# Varying an antibody Fv against a DUF2325 protein

The surface covered by this antibody Fv, on a bacterial DUF2325 domain-containing protein, ran from an arginine-bearing helix and loop to a patch where the two ends of the target chain lay close together. All structures and binding outcomes described here came from prediction, not from measurement.

Target sequence: MQISLIGGLDRLQRHYREEAQKLGIELRVYNTAETNLAAKVSHCQAVLLLTGKISHRARREVMKVARAQRIPVSMSHQCGVCAVRDCLNCLQQQGATRS

Starting design: VH: QVQLVQSGAEVKKPGASVKVSCKASGYTFTDYDINWMRQAPGQGLEWMGWIGPEDGIIKYADKFQGRVTFTLDTSISTAYMELSRLRSDDTAVYYCARWSKGLRTSDYWGQGTLVTVSS VL: DVVMTQSPLSLPVTLGQPASISCRSSQSLYYGKSSSYLHWYLQKPGQSPQLLIYKASNRFSGVPDRFSGSGSGTDFTLKISRVEAEDVGVYYCMQTLYPSPTFGQGTKLEIK

Modelled complex:
């Protein structure tokens, strides 16, 4: 499962990837300064937006492409490793918890 | 009860346009995207694209880009599909269907609209 | 584009006997650990398609329990435990993981 993480704290990126790996998730981490975010998050299966650390431009660009491609988005105001782990679990469970 | 009712069958000449309506009832129209599919006689199903009534966002399948237009009239809970520059191989039954985000697929379909393109 | 391949394309069945339809995708349809975005539809003669199974194994509302779906990733199966006359029609698998949804060719179930 490929998930794009947008934003967060640069010092925590290794920890984010470690938590994703424990869940069997291929995590791609982008900061808000990335150019052409639309192309970079295309073809991923889900997006995690850490809204406390993204620009309004980056948020709008990601939301537009995710909507157009029907890619699920989870948002978190918290950038801590525990918050990211919880959001990744939630995204992974969305298909399993519906009957 | 969820219901999608489509406009009646149409006969068109090559080069003309057709506009199919899809009126929704029994649910909040703006909560669900509308998919459009078609099925040529004796053939399988083909996805044409979708429109979101909440935000007006549209996705066209690459094959139909430039020939198809999706529009809405939210005041009457109705979606429209217009296909231009019709050819004989556009003869098909056209379907609208409600997209369920939770099911990740279309759950309720219209009855279909036969469009026949002949000279 | 994700190619969906059904087999068989024609399935004559005796009333009351089981039936099985296979669907294979050219790409993995996994979402998360346990979900696959593969769905089954039945199109009865003269009718629009109706949803039978969503996300590989979940029966849609009102679908009889003689219908079951299984499989994951790239290989999926629809089973009918005891075929009834009302089950006649064309069965389609469909994927919705990728932005351009695609359908299988269809399997025509007939009573012999």
């Amino acid at each position: 499962m490929q998930i794009s993480l947008i934003g967060g704290l640069d010092r925590l990126q290794r920890h984010y990837r470690e938590e994703a790996q424990k869940l069997g998730i291929e995590l791609r981490v982008y900061n808000t300064a990335e150019t052409n975010l639309a192309a970079k998050v295309s073809h991923c299966q889900a997006v995690l937006l850490l809204t406390g650390k993204i620009s309004h431009r980056a948020r709008r660009e990601v939301m537009k492409v995710a909507r157009a491609q029907r890619i699920p988005v989870s948002m978190s105001h918290q950038c801590g490793v525990c918050a990211v782990r919880d959001c990744l679990n939630c995204l992974q469970q969305q298909g399993a918890t519906r009957s | 009860q969820v219901q999608l009712v489509q406009s009646g069958a149409e006969v068109k000449k090559p080069g003309a346009s057709v506009k199919v309506s899809c009126k929704a009832s029994g649910y909040t129209f703006t909560d669900y995207d509308i998919n459009w599919m078609r099925q040529a006689p004796g053939q399988g199903l083909e996805w044409m694209g979708w429109i979101g009534p909440e935000d007006g966002i549209i996705k066209y399948a690459d094959k139909f880009q430039g020939r198809v237009t999706f529009t809405l009239d939210t005041s009457i809970s109705t979606a429209y599909m217009e296909l231009s520059r019709l050819r004989s191989d556009d003869t098909a039954v056209y379907y609208c269907a409600r997209w369920s985000k939770g099911l990740r697929t279309s759950d309720y379909w219209g009855q279909g609209t036969l469009v026949t393109v002949s000279s | 584009d994700v190619v969906m391949t059904q087999s068989p394309l024609s399935l004559p069945v005796t009333l009351g006997q089981p039936a099985s339809i296979s669907c294979r995708s050219s790409q993995s349809l996994y979402y998360g650990k346990s979900s696959s975005y593969l769905h089954w539809y039945l199109q009865k003669p003269g009718q629009s398609p109706q949803l039978l199974i969503y996300k590989a194994s979940n029966r849609f509302s009102g679908v009889p329990d003689r219908f079951s779906g299984s499989g994951s990733g790239t290989d999926f199966t629809l089973k009918i435990s005891r075929v009834e006359a009302e089950d006649v029609g064309v069965y389609y698998c469909m994927q919705t993981l990728y932005p351009s949804p695609t359908f299988g060719q269809g399997t025509k179930l007939e009573i012999k």

Binder residues are marked HC (heavy chain) or LC (light chain), and unmarked residues belong to the target. Numbering is sequential along each chain, not by an antibody scheme.

At the start, HC D33 formed salt bridges with R67 and R70, and HC D55 also paired with R67. LC Y31 lay against M1, Q45, P72 and G95 and hydrogen-bonded to the backbone of L91. Each mutant was built from, and compared with, the best design so far, called the incumbent.

## LC G32Y and LC L97V

With LC G32Y and LC L97V included, the binder was predicted to underperform the incumbent. LC G32 had only grazed M1 and Q92, and LC L97 had grazed Q45. The mutant could not be placed reliably on the target, so its contacts offered no explanation. Both changes were dropped.

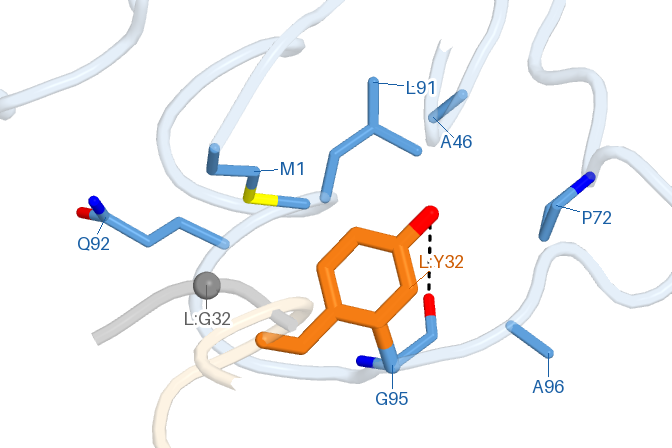
LC G32Y near M1, L91 and Q92, with the old side chain gray, the new one orange and target residues blue. Each close-up shows one of several predicted models, with close polar atoms joined by dashes; some don't hold up in repeat predictions, and the text doesn't count them.

## LC Y30D and LC G32W

Predicted binding by the LC Y30D, LC G32W mutant resembled that of the incumbent, which stayed. The tryptophan reached M1, I3, L23, I25 and Q92, a largely hydrophobic patch. However, the backbone hydrogen bond from LC position 30 to Q45 disappeared, as did contacts of LC K33 with Q92 and LC S35 with A96. Gains and losses may have cancelled.

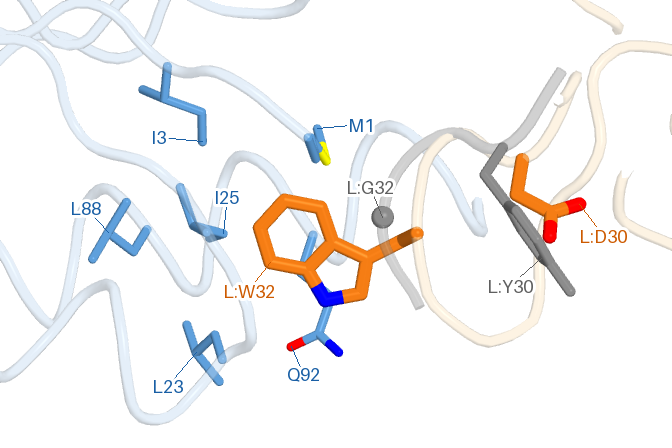
LC G32W and LC Y30D, shown with M1, I3, L23, I25 and Q92.

## HC G52Y and HC K59F

HC G52Y with HC K59F gave a binder predicted to be looser than the incumbent. Both original residues sat in CDR-H2, HC G52 just brushing R67 and HC K59 brushing A68. An aromatic ring may not fit where a glycine stood, but without a dependable pose that remained a guess.

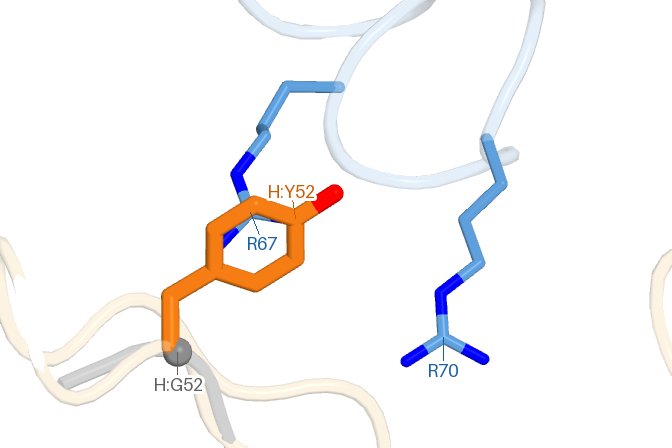
HC G52Y beside R67 and R70, with the mutant laid onto the incumbent's pose.

## HC N35P, LC S35M and LC Y37I

Against the target, the mutant carrying HC N35P, LC S35M and LC Y37I was predicted to perform better, and it became the incumbent. LC M35 rested against G95 and A96, replacing serine's hydrogen bonds to their backbone with nonpolar contact. HC P35 gave up asparagine's hydrogen bond to R70, HC R104 lost its bond to that residue's backbone, and LC I37 made no lasting contact.

These contacts, mostly losses, did not readily explain the gain. A design can lose hydrogen bonds and still improve, since polar groups must shed water to form them.

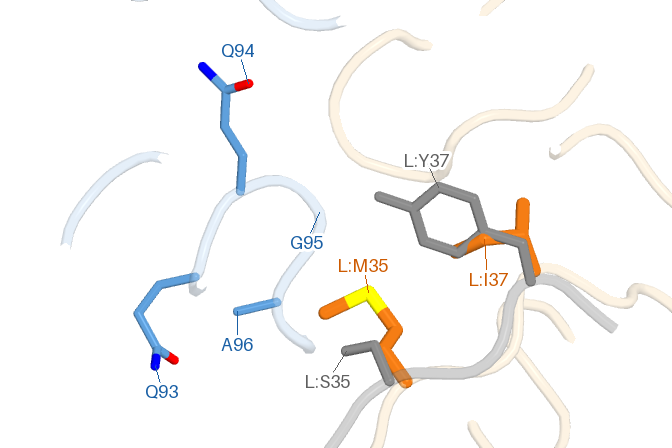
LC S35M and LC Y37I alongside Q93, Q94, G95 and A96.

## HC D33E

As long as it carried HC D33E, the binder was expected to fall short of the incumbent. Aspartate in this CDR-H1 position had bridged both R67 and R70, whereas glutamate paired only with R70. The charge was unchanged, so the extra methylene probably put the carboxylate in a less useful place.

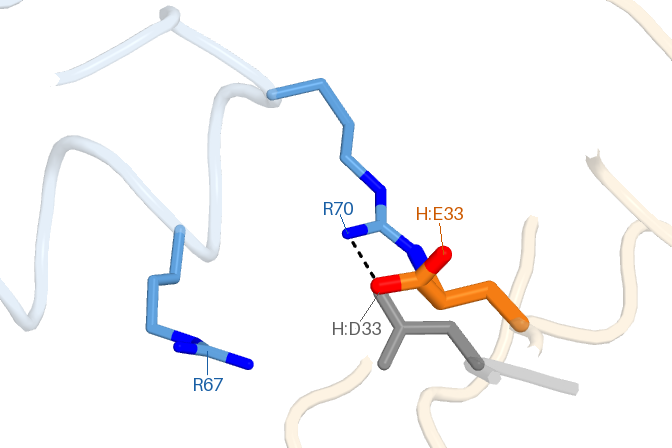
HC D33E with R67 and R70.

## LC M35F

Modelled binding by the LC M35F mutant was much like the incumbent's. Methionine had lain against G95 and A96, while phenylalanine met Q93 instead. One modest contact apparently substituted for another, suggesting a tolerant position in CDR-L1. Methionine was kept.

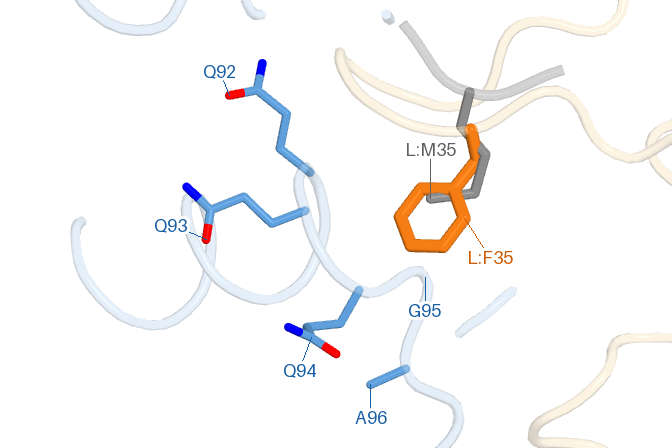
LC M35F beside the target stretch from Q92 to A96.

## HC D33S and LC G32D

Combining HC D33S with LC G32D made the binder far looser in prediction than the incumbent. No reliable pose emerged. Serine removed the charge that had paired with R67 and R70, while aspartate introduced one where LC G32 had skimmed M1 and Q45, near the hydrophobic patch. Either could have been costly.

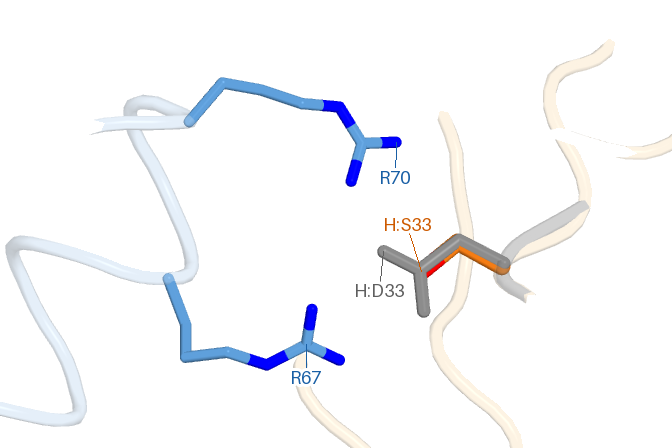
HC D33S near R67 and R70, with the mutant superimposed on the incumbent's pose.

## LC G32F

Against the target, the LC G32F mutant was computed to outperform the incumbent, and took its place. Where glycine had hardly reached the surface, phenylalanine settled against M1, I3, L23, I25, L88, L91 and Q92. Shielding this patch from water was the likely benefit. Tryptophan had reached much the same patch, but it and tyrosine had come with other changes, so the rings could not be compared cleanly.

The wider interface also shifted. HC W50 traded packing with R67 and A68 for a hydrogen bond to the A68 backbone, and HC W99 left R70. LC K33 met G24, and LC K55 bonded to the T97 backbone.

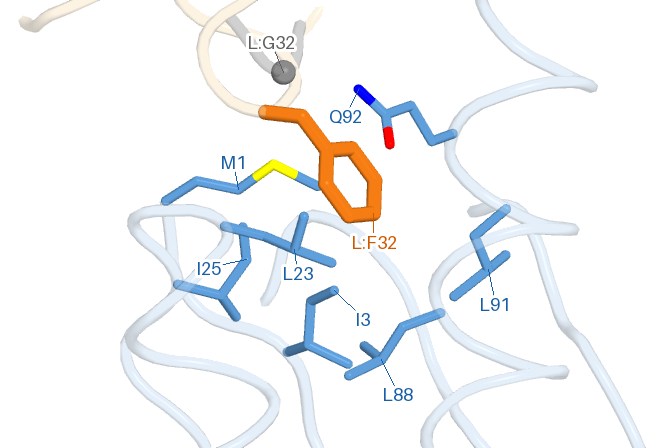
LC G32F with M1, I3, L23, I25, L88, L91 and Q92.

## HC R104F and LC Y30Q

With HC R104F and LC Y30Q present, the binder was predicted to underperform the incumbent by a wide margin. HC R104 had leaned on P72, and LC Y30 had scarcely met M1. Such light contacts did not explain so large a drop, and the mutant gave no trustworthy complex to inspect.

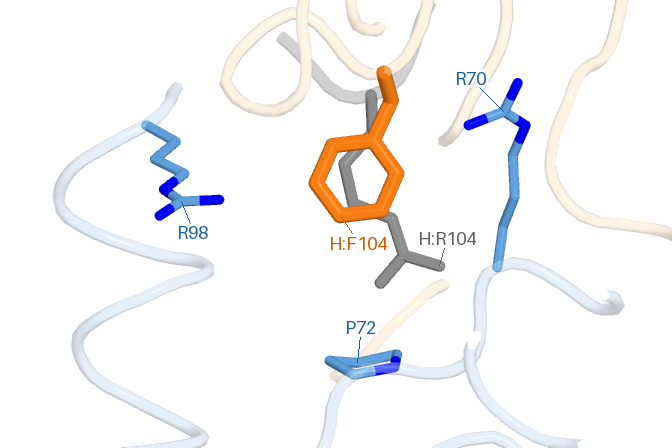
HC R104F near R70, P72 and R98.

## HC P35N

Predicted binding by the HC P35N mutant trailed far behind the incumbent's. Proline had no steady contact with the target, and restoring asparagine brought back the hydrogen bond to R70, along with the earlier packing of HC W50 and HC W99. Meanwhile, HC W50 lost its bond to A68, LC K33 left G24, and LC M35 left A96.

This reversal isolated one of three changes adopted together, and showed that proline mattered in this background. It may have acted indirectly, by shaping CDR-H1 and its neighbours.

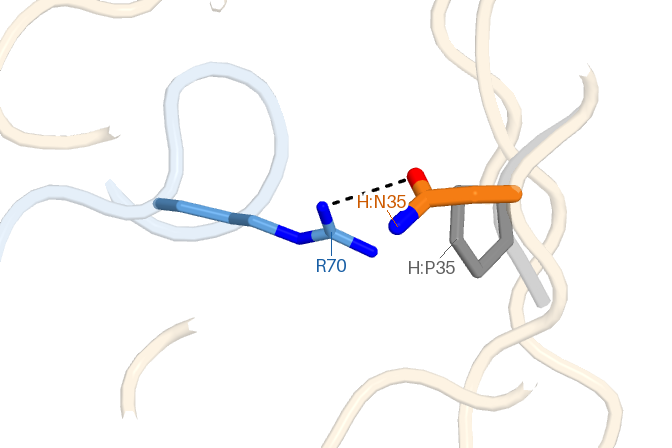
HC P35N with R70.

## HC S100L and LC I37Y

HC S100L with LC I37Y yielded a binder predicted to be tighter than the incumbent, and both were carried forward. Neither outgoing residue had held a lasting contact. HC L100 now brushed S99, and LC Y37, the starting residue restored, brushed Q94 and G95. HC G102 gained a backbone-to-backbone hydrogen bond with S99 and LC Y31 reached Q92, although LC M35 lost A96. Better seating of the target's C-terminal tail was a plausible cause, but neither change could be credited alone.

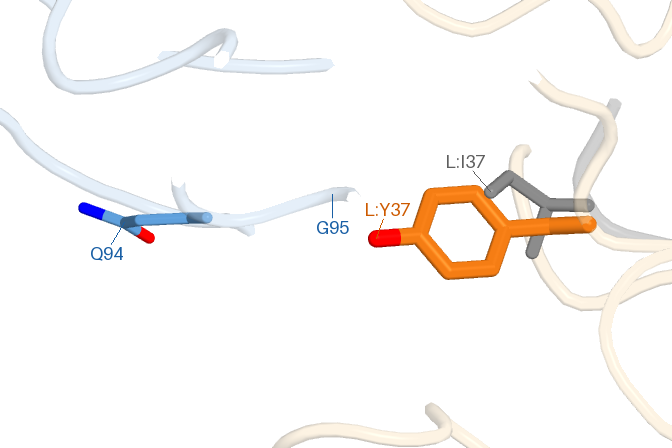
LC I37Y next to Q94 and G95.

## HC D33I and HC I58F

Against the target, the HC D33I, HC I58F mutant fared far worse in prediction than the incumbent. It had no convincing pose. Isoleucine could not replace the salt bridge from HC D33 to R70, which made it the likelier cause, though HC I58, at the fringe of A68 and R70, was never changed alone.

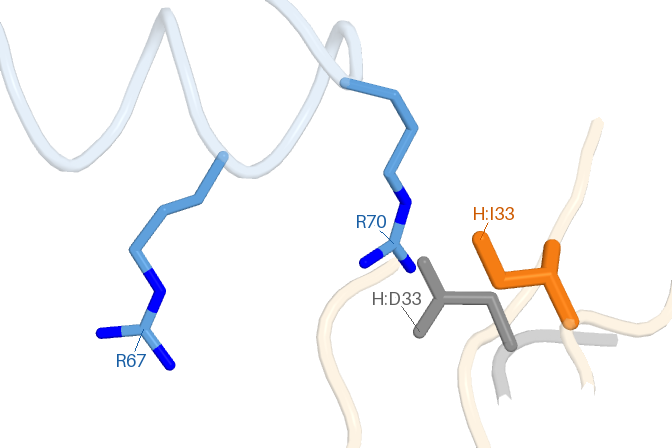
HC D33I with R67 and R70.

## HC L103D

As long as HC L103D was included, the binder was expected to lag far behind the incumbent. This CDR-H3 leucine had lain against R98 and S99. Aspartate formed a salt bridge with R98, and HC R104 met P72, but the hydrogen bonds from HC G102 to S99 and from LC K55 to T97 vanished. The new charge pair apparently could not repay the lost packing and backbone bonds along the tail.

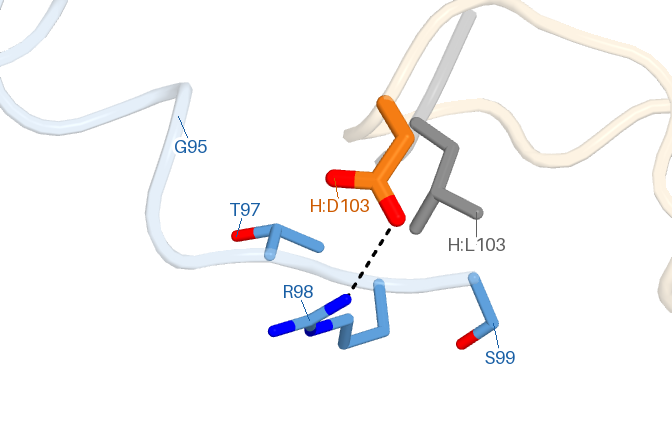
HC L103D with G95, T97, R98 and S99.

## HC L103F and LC Y31F

Computed binding by the HC L103F, LC Y31F mutant fell far below the incumbent's. LC Y31 had contacted M1, L91, Q92 and G95, and phenylalanine lacked the hydroxyl for its bond to the L91 backbone. A rigid ring might also have suited R98 and S99 less well than HC L103 did. The pose was too uncertain to check either idea.

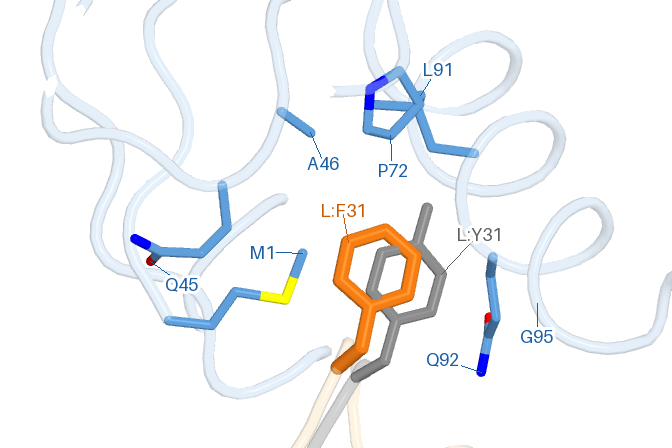
LC Y31F near M1, L91, Q92 and G95, with the mutant placed in the incumbent's pose.

## HC G102L, LC Y31F and LC L97N

Together, HC G102L, LC Y31F and LC L97N left a binder modelled as far looser than the incumbent. HC L102 lost glycine's backbone bond to S99 and merely skimmed T97. LC F31 lay against M1 and Q45, no longer holding L91, Q92 or G95, and LC N97 retained little of leucine's contact with Q45.

HC L103 also lost R98 and LC F32 lost L23, while LC Y30 gained Q45 and LC P99 gained I71. The pattern fitted a role for the tyrosine hydroxyl without isolating it.

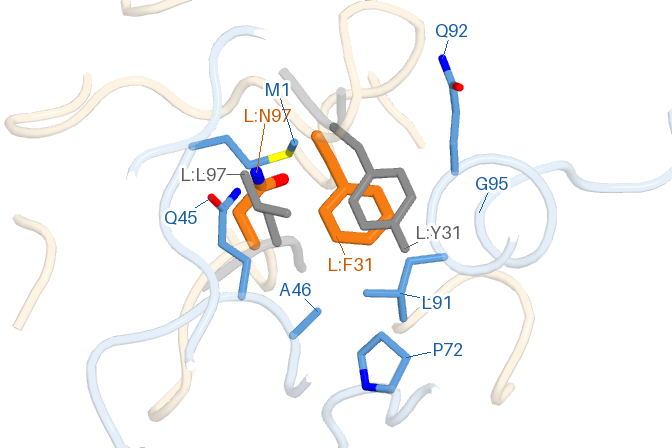
LC Y31F and LC L97N with M1, Q45, L91, Q92 and G95.

## HC I57T, LC Y54V and LC Y98V

Against the target, the mutant with HC I57T, LC Y54V and LC Y98V was predicted to perform far worse than the incumbent. HC I57 had covered R67 and A68 while its backbone bonded to R70. LC Y98 had rested on Q45, and the framework residue LC Y54 had grazed R98. Every replacement was smaller, so lost packing was plausible, but no reliable complex was obtained.

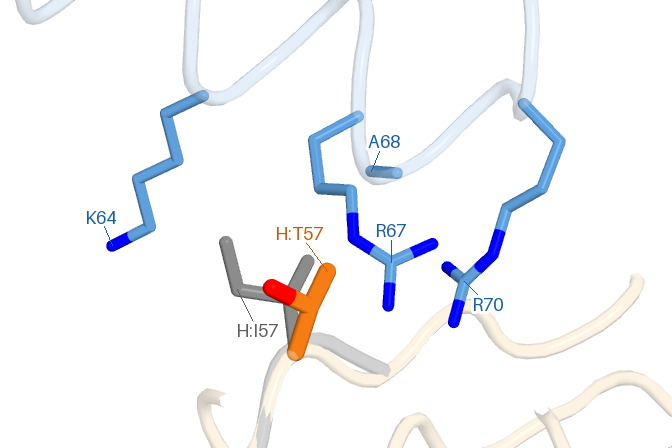
HC I57T near K64, R67, A68 and R70, with the mutant overlaid on the incumbent's pose.

## HC K101D, LC F32G and LC Y98G

With HC K101D, LC F32G and LC Y98G in place, the binder was expected to underperform the incumbent badly. Its position on the target was unresolved. The glycines removed the rings covering the hydrophobic patch and Q45, and probably made their loops more flexible. The charge reversal at HC K101, which had lightly touched S99, could also have contributed.

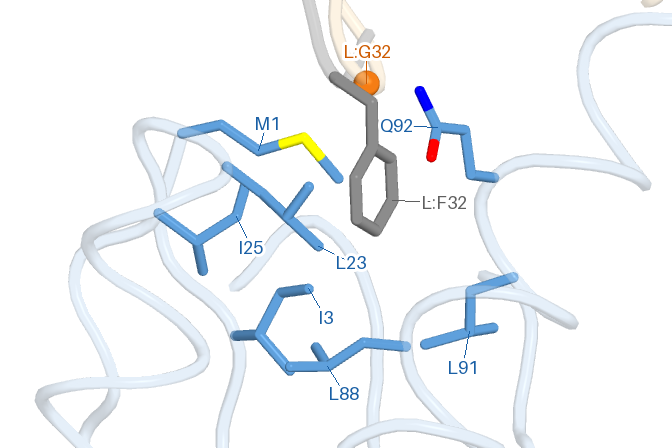
LC F32G near M1, I3, L23, I25, L88 and L91, with the mutant laid onto the incumbent's pose.

## HC D33R and LC S34N

Predicted binding by the HC D33R, LC S34N mutant was far weaker than the incumbent's. No dependable pose was found. Arginine put a positive charge where HC D33 had paired with R70, making repulsion a reasonable inference. LC S34 had only brushed Q92, and its share in the loss was unknown.

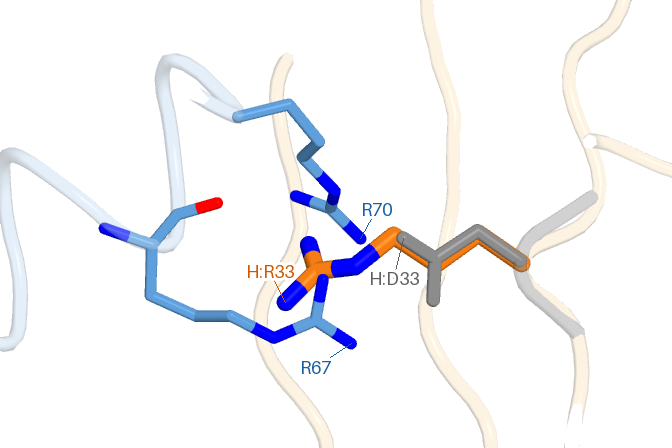
HC D33R beside R67 and R70, with the mutant superimposed on the incumbent's pose.

## The resulting design and what the target favored

The best design overall was the incumbent established by HC S100L and LC I37Y. It differed from the start by HC N35P, HC S100L, LC G32F and LC S35M. It was predicted to bind far better than the start, with moderate confidence in the modelled interface.

Final design: VH: QVQLVQSGAEVKKPGASVKVSCKASGYTFTDYDIPWMRQAPGQGLEWMGWIGPEDGIIKYADKFQGRVTFTLDTSISTAYMELSRLRSDDTAVYYCARWLKGLRTSDYWGQGTLVTVSS VL: DVVMTQSPLSLPVTLGQPASISCRSSQSLYYFKSMSYLHWYLQKPGQSPQLLIYKASNRFSGVPDRFSGSGSGTDFTLKISRVEAEDVGVYYCMQTLYPSPTFGQGTKLEIK

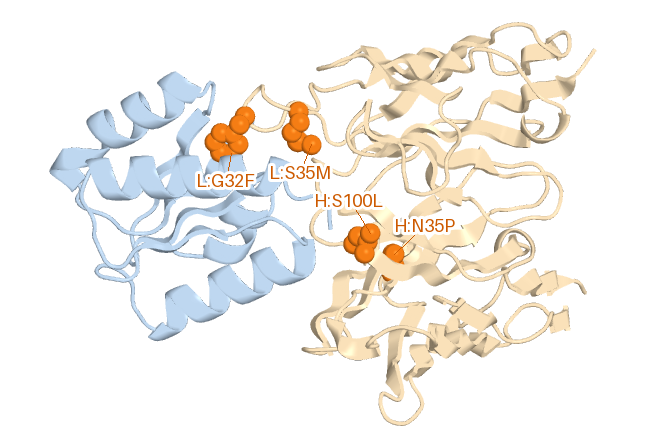
The whole final complex, with the target pale blue, the binder pale orange and side chains that differ from the start as orange spheres.

At the target's arginines, the predictions favored short acidic side chains, HC D33 for R70 and HC D55 for R67, with HC W50 and HC I57 packed alongside. At the hydrophobic patch around I3, L23, I25 and L88, they favored phenylalanine at LC position 32, next to LC Y31 and its bond to the L91 backbone. Along the tail, they favored nonpolar contact from HC L103 and hydrogen bonds to the target's backbone from HC G102 and LC K55. Proline was preferred to asparagine at HC position 35 despite making no steady contact, while LC position 35 accepted methionine or phenylalanine.

The predictions argued against replacing HC D33, even with glutamate, and against trading HC L103 for an acid. Less directly, since these changes came in combinations, they argued against removing the LC Y31 hydroxyl or trimming LC L97 and LC Y98 beside Q45. An added hydrogen bond or salt bridge did not help predicted binding when the contacts around it were disturbed.